# Fitting a minibinder to a helix of small side chains

A helix that presents alanine, valine and glycine gives a binder little to grip. The binder has to cover a low, nonpolar surface while accommodating the charged side chains beside it and the polar loop that follows. That was the problem posed by this site on a putative pterin-4-alpha-carbinolamine dehydratase from Paenibacillus.

Target sequence: MAAANKLSYDQVAVKLAGLNGWNLRDERTIEKTYECRDFKTAIDFVRRVADVAESLKHHPFIKVDDRRVTMQLSTHDAGGLTDLDFTSAVQYDGVLPVA

Starting binder, 94 residues: SIEERKDLLKELDDAVDEFDRLYGEGKISEKRYKNFASRAAKVLEGFLEKNKKNEEIAGLIIEQTEIAIKKFSNPEVKAQHKRLLPKLKAIAAQ

Predicted starting complex, target first:
Amino acid sequence: MAAANKLSYDQVAVKLAGLNGWNLRDERTIEKTYECRDFKTAIDFVRRVADVAESLKHHPFIKVDDRRVTMQLSTHDAGGLTDLDFTSAVQYDGVLPVA
Amino acid sequence: SIEERKDLLKELDDAVDEFDRLYGEGKISEKRYKNFASRAAKVLEGFLEKNKKNEEIAGLIIEQTEIAIKKFSNPEVKAQHKRLLPKLKAIAAQ
């Protein structure tokens, strides 16, 4: 079924190298904080992330603190990080305009 | 296993190809390209520390570093990885 295989520490290290600003929060979770221009932009970003999350059927933890948006990804059913967490991270980074 | 380590090194090599292509096309900033290269160097060093007693795996890691040096187009990144190579060889000799 959709239960993805838990990645090893070494697999996670390789995939994190390919991301920008994503870091381990703990052995099971990666985290990134996005700095948006203002609060309205942050809310618009979250709305677009929600569209991507529904498409992937995989939802991040989201915290909004003014213009800062913090996202955490984990695959609870796998007990850790999976390819889907990293696919999600890439797509969420793609929602923001390129700097 | 040796096969698992080879798969990880191939995944890293694919990422080097992708980041170098994106950088050459102007699709990622120099800062992001350098950040990837720095993270890749740390991954290679960590892999070697973990696997230094296995000559075959250590050799593959050093070979991957040599390949990455050839692939990186940015002079500073090339120099960074060229400096990494003797460090890795020293670790493997422990």

The binder laid its first two helices against the target from D10 to the loop around N20. Each mutant was made from the running best and compared with it, and edit positions always refer to the binder. All structures and effects on binding described here were predicted by computer, not measured at the bench.

## Mutant 1

The calculation strongly disfavored R to L at position 5, E to K at position 11 and F to V at position 47. Binder R5 and E11 had formed salt bridges with target D10 and K15, respectively, while binder F47 covered target D10 and V14. No reliable placement emerged, plausibly because the edits removed both charge pairs and shrank a large nonpolar side chain.

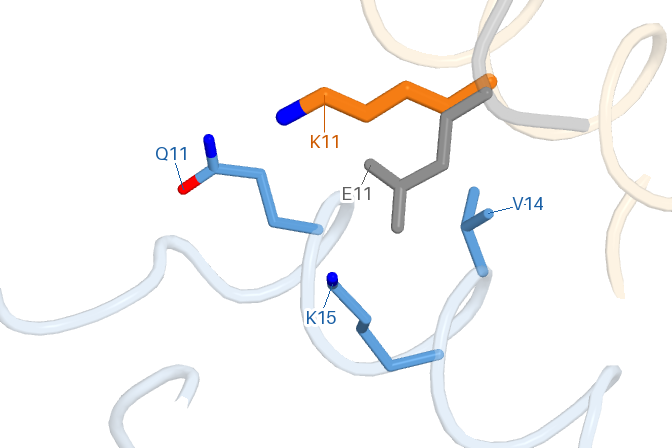
E to K at position 11, with the old side chain in gray, the new one in orange and target Q11, V14 and K15 in blue. Throughout, dashed lines are the polar contacts of just the one model drawn; the text follows the consensus of the predictions, so the two can differ.

## Mutant 2

E to D at position 11 with R to L at position 32 was predicted to be very damaging. Binder E11 had reached target V14 and K15, and binder R32 had rested against target N20. The shorter aspartate may have struggled to span the salt bridge, but the complex was too uncertain to tell.

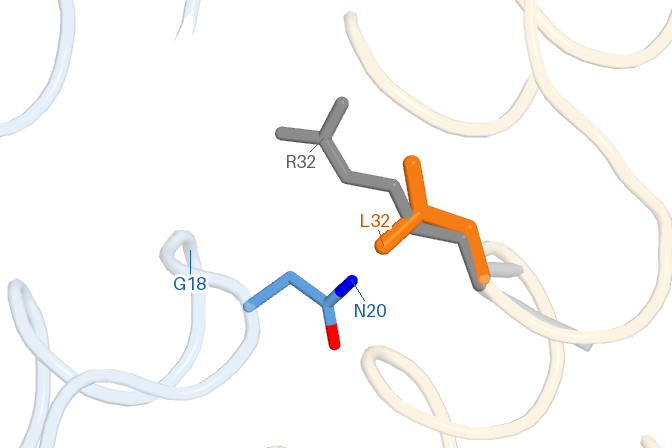
R to L at position 32, superimposed on the earlier design's pose, with target G18 and N20.

## Mutant 3

Together, R to A at position 5, K to E at position 27, N to H at position 35 and F to A at position 47 were heavily disfavored by the calculation. The binder found no convincing position. Its K27 and N35 had made little or no contact, so suspicion fell on the alanines, which stripped away partners of target D10.

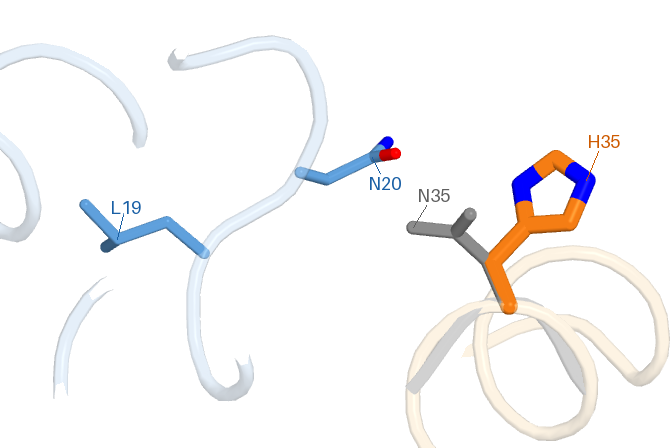
N to H at position 35, beside target L19 and N20.

## Mutant 4

A to K at position 15, R to Y at position 32 and R to K at position 39 were predicted to be advantageous, and this became the running best. Binder K15 and L8 gained contact with target V14, while binder Y32 lay against target L19 as well as N20. Binder K39 kept the arginine's packing against target A17 and its hydrogen bond to the L19 backbone, giving up those to L16, W22 and N23. That wider network was apparently dispensable, though no single edit could be credited.

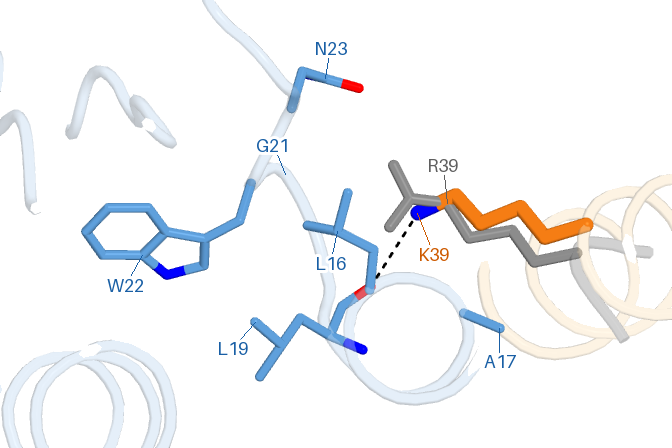
R to K at position 39, among target L16, A17, L19, W22 and N23.

## Mutant 5

E to D at position 4 plus K to T at position 39 was strongly disfavored by the calculation. Binder position 4 lost only a faint touch on target S8 and Q11. Threonine still met target A17 but made no hydrogen bond to the L19 backbone, probably for lack of lysine's reach.

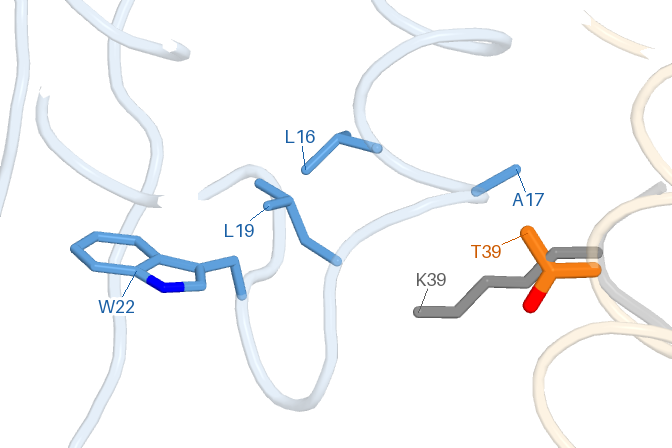
K to T at position 39, with target L16, A17, L19 and W22.

## Mutant 6

K to W at position 15, Y to H at position 32 and F to L at position 36 were predicted to be severely damaging. The old side chains had rested on target V14, N20 and A17, respectively. Reshaping all three may have spoiled the fit, but there was no trustworthy arrangement to inspect.

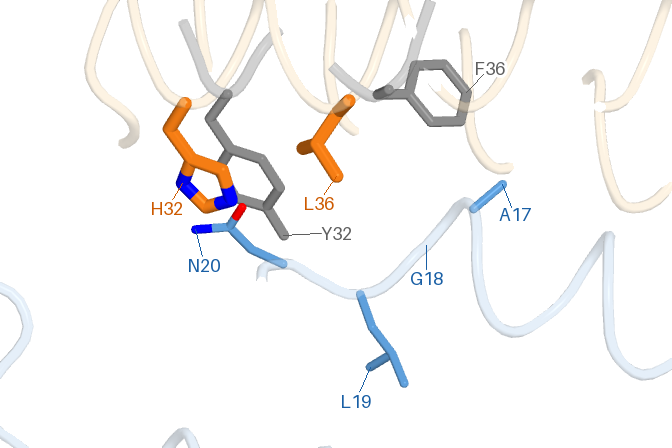
Y to H at position 32 and F to L at position 36, with target A17 through N20.

## Mutant 7

The calculation favored R to M at position 5 with E to P at position 55, and both were carried forward. Binder position 5 lost its salt bridge to target D10, while position 55, in the third helix, stayed off the interface. Elsewhere, binder L12 gained contact with target V14 and binder Y32 let go of target L19. These contacts did not readily explain the improvement.

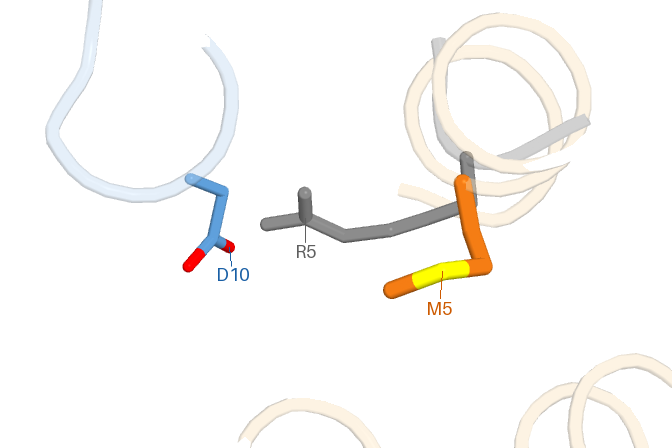
R to M at position 5, with target D10.

## Mutant 8

M to Y at position 5, G to K at position 26, Y to L at position 32 and H to Y at position 81 were predicted to be advantageous, giving a new running best. Unlike methionine, binder Y5 leaned on target D10 and hydrogen-bonded to it, a natural pairing of hydroxyl and carboxylate. Binder L32 kept contact with target N20, and positions 26 and 81 had no lasting contacts. The new hydrogen bond was a plausible contributor, but was not tested alone.

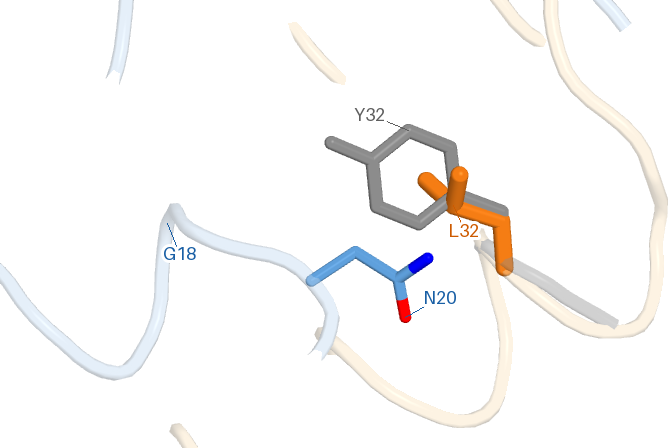
Y to L at position 32, near target G18 and N20.

## Mutant 9

The calculation disfavored L to Y at position 12, F to N at position 19 and L to Y at position 32. Binder Y12 only grazed target V14, and binder N19 lost the phenylalanine's contact with target G18. Binder Y32 still met target N20. Thinner nonpolar coverage was the likely cost, even though binder F36 picked up target G18.

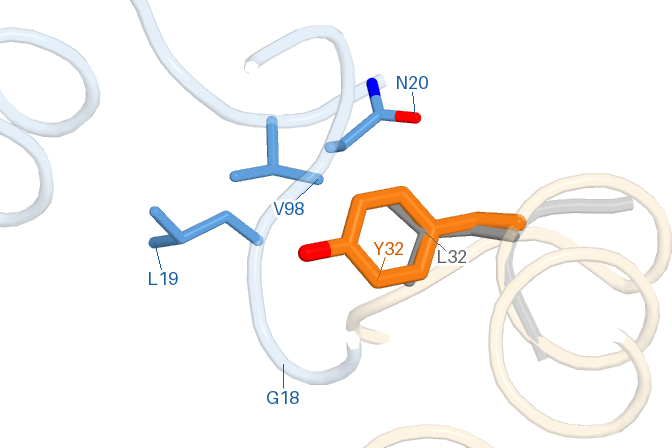
L to Y at position 32, with target G18, L19, N20 and V98.

## Mutant 10

K to M at position 39, V to I at position 43 and K to N at position 50 were predicted to be highly damaging. Binder I43 reached target V14 in addition to A13. However, methionine could not donate a hydrogen bond to the target L19 backbone, and binder position 50 lost its salt bridge to target D10. Extra packing apparently could not offset those polar losses.

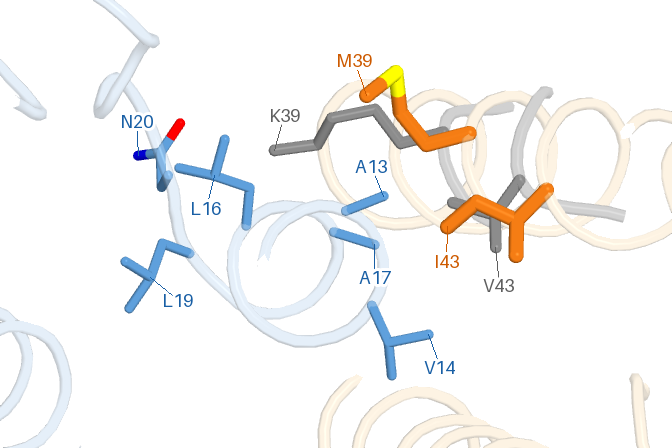
K to M at position 39 and V to I at position 43, with target A13, V14, A17 and L19.

## Mutant 11

K to L at position 15 and F to M at position 19 were predicted to be tolerated, with no gain to displace the running best. Binder L15 touched target G18 as well as V14, and binder M19 preserved the ring's contact with target G18. Glycine has no side chain, so either phenylalanine or methionine could presumably cover the backbone there.

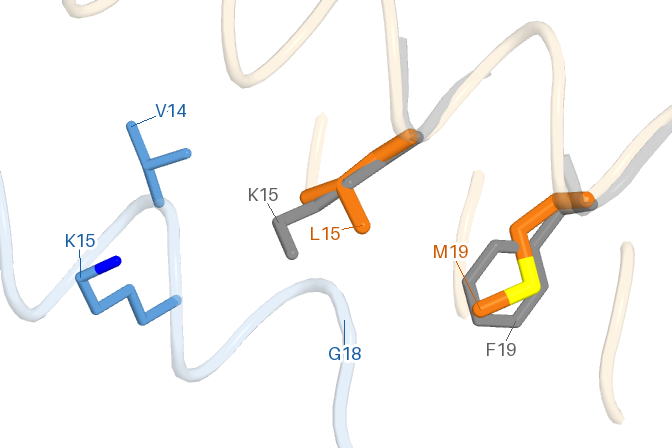
K to L at position 15 and F to M at position 19, with target V14, K15 and G18.

## Mutant 12

Pairing K to I at position 15 with K to V at position 39 was disfavored by the calculation. Isoleucine added contact with target G18, while valine kept target A17 but dropped the hydrogen bond to the L19 backbone. Loss of the amine at binder position 39 again looked the likelier cause.

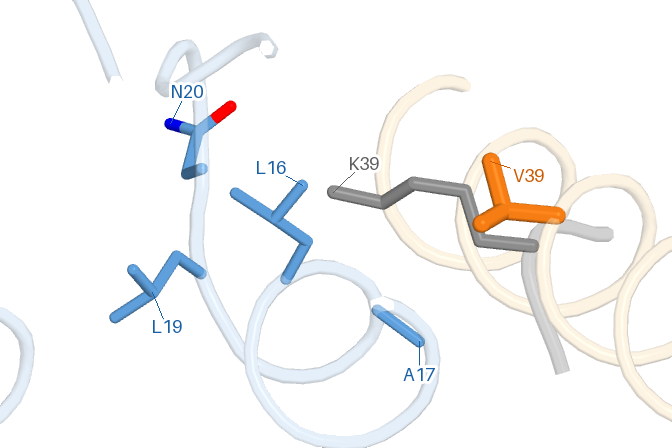
K to V at position 39, alongside target L16, A17, L19 and N20.

## Mutant 13

I to K at position 2, D to N at position 14, K to L at position 15 and G to S at position 46 were predicted to be neutral and were not kept. Only binder position 15 engaged the target, trading V14 for G18, which suggested some freedom in what that side chain covered.

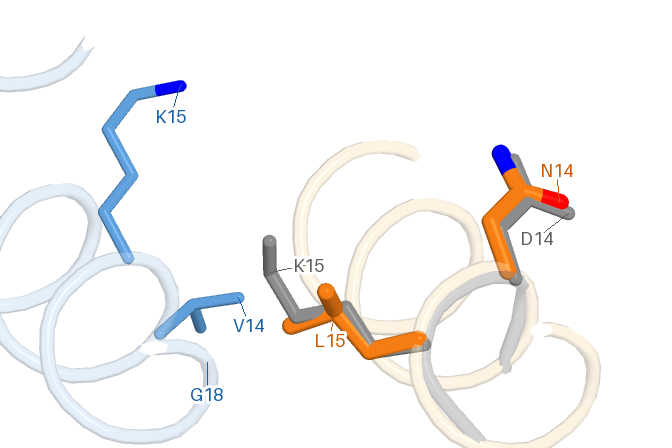
K to L at position 15 and D to N at position 14, with target V14, K15 and G18.

## Mutant 14

The calculation strongly disfavored Y to K at position 5, K to I at position 15 and K to E at position 39. Binder K5 failed to engage target D10 despite its opposite charge. Binder E39 only brushed target A17, and a carboxylate could not replace lysine as a donor to the backbone. Binder I15 added target G18, but binder L12 lost target V14 and binder F36 moved from target A17 to the loop, suggesting a wider shift.

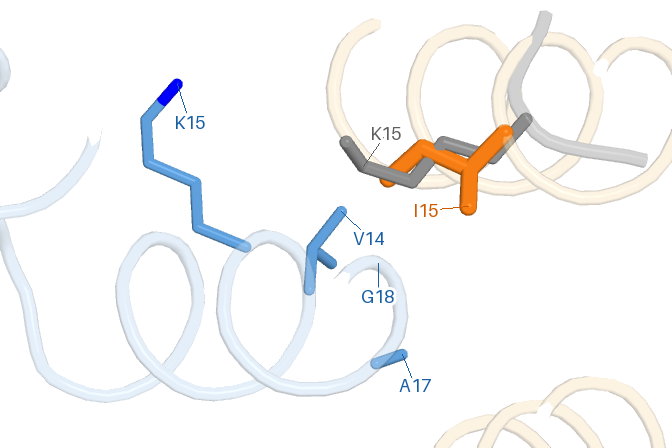
K to I at position 15, near target V14, K15, A17 and G18.

## Mutant 15

Y to E at position 5, F to L at position 47 and K to A at position 50 were predicted to be very damaging. Target D10 lost its hydrogen bond and salt bridge and now faced the negative charge of binder E5, probably a repulsive arrangement. Binder L47 still touched target D10 but fell short of V14.

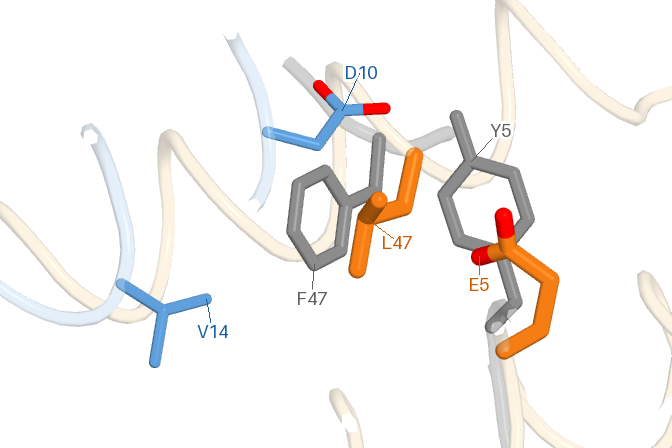
F to L at position 47 and Y to E at position 5, with target D10 and V14.

## Mutant 16

E to H at position 11, L to V at position 32 and F to M at position 47 were sharply disfavored by the calculation. Histidine stayed on target V14 but lost the salt bridge to target K15, a likely cost. Binder M47 and the binder's own K15 both came away from target V14, whereas binder V32 still met target N20.

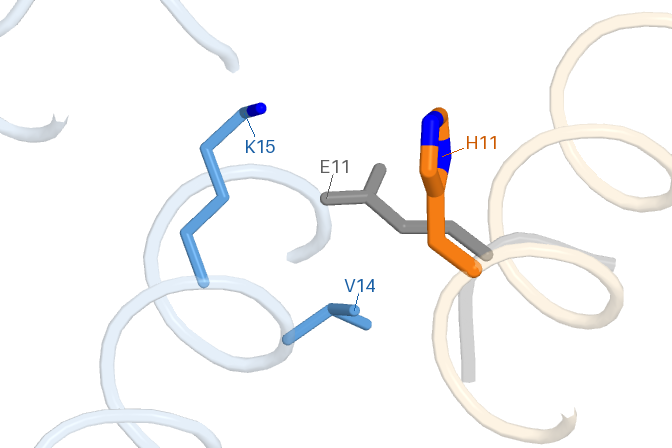
E to H at position 11, beside target V14 and K15.

## Mutant 17

The combination of E to Y at position 11, L to F at position 12, F to V at position 36 and K to N at position 50 was predicted to be severely damaging. The binder could not be placed with confidence. Removing the charged partners of target K15 and D10 may have been enough, although the side chains over target V14 and A17 changed too.

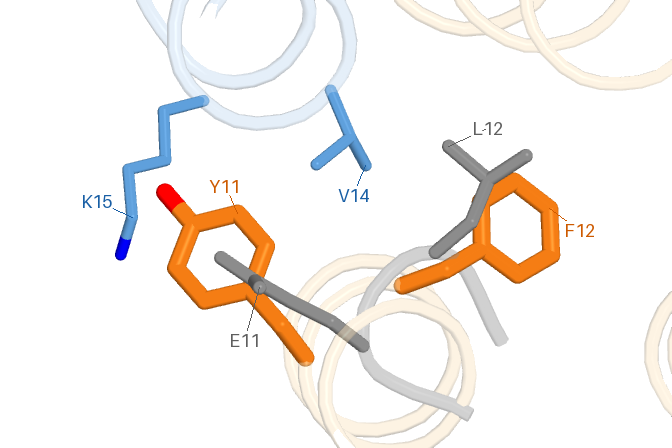
E to Y at position 11 and L to F at position 12, with target V14 and K15.

## Mutant 18

The calculation heavily disfavored N to Q at position 35, V to I at position 43 and K to L at position 50. Binder position 35 still only skimmed target N20, and binder I43 again added target V14. Leucine hardly reached target D10 and offered it no charge, making the lost salt bridge the leading suspect.

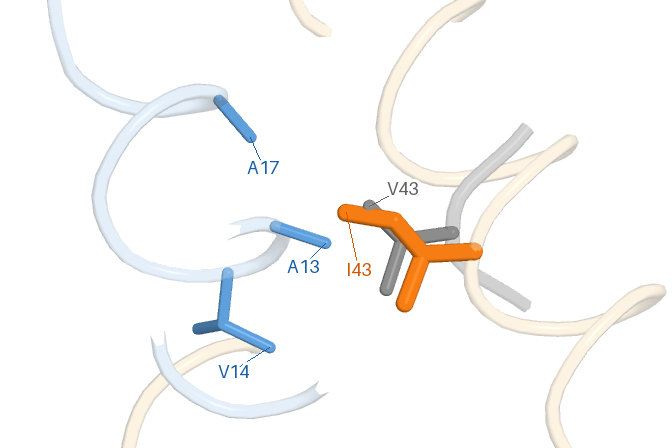
V to I at position 43, with target A13, V14 and A17.

## Mutant 19

D to N at position 14, F to M at position 47, K to R at position 50 and L to M at position 60 were predicted to be tolerated, leaving the running best in place. Binder R50 preserved the salt bridge to target D10 and added contact with Y9, while positions 14 and 60 remained off the interface. Binder M47 lost target V14, as in mutant 16. That contrast pointed toward position 11 in the earlier drop, unless arginine was compensating here.

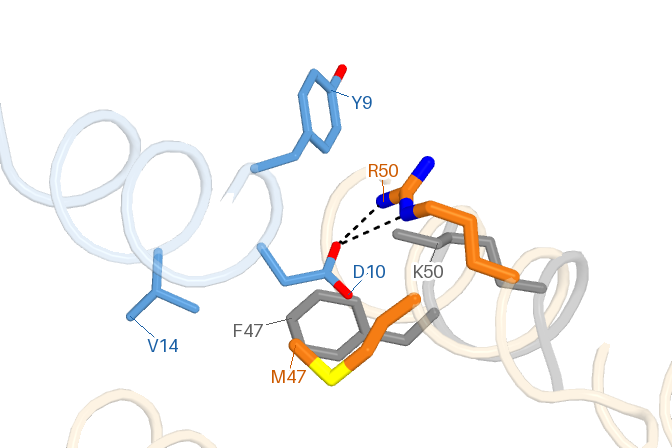
F to M at position 47 and K to R at position 50, with target Y9, D10 and V14.

## The best design and what the target wants

Mutant 8 was the overall best, strongly favored by the calculation over the start. It had accumulated binder Y5, K15, K26, L32, K39, P55 and Y81, and its interface was predicted with confidence.

Final sequence: SIEEYKDLLKELDDKVDEFDRLYGEKKISEKLYKNFASKAAKVLEGFLEKNKKNPEIAGLIIEQTEIAIKKFSNPEVKAQYKRLLPKLKAIAAQ

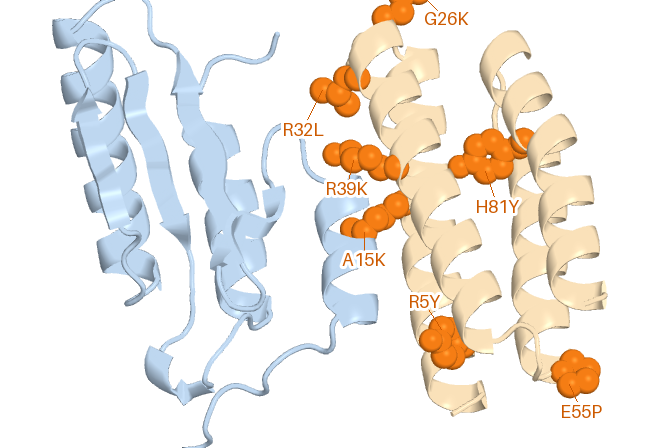
The final complex, with the target in pale blue, the binder in pale orange and side chains that differ from the start as orange spheres.

The predictions favored a nonpolar core held by three polar anchors: glutamate at binder position 11 for target K15, lysine or arginine at position 50 for target D10, and a long hydrogen bond donor such as lysine at position 39 for the target L19 backbone. Every mutant that gave up one of these fared worse, although each also carried other edits.

Between the anchors, the favored design covered target A13, V14, A17 and G18 with binder L8, L12, F19, F36, V43 and F47, and placed a tyrosine at position 5 against target D10. Leucine at position 15 and methionine at 19 or 47 were tolerated in the combinations tried, and either leucine or tyrosine at 32 could meet target N20. The predictions argued against putting an acid beside target D10, cutting the binder's phenylalanines down to small side chains, or trading a polar anchor for extra nonpolar contact.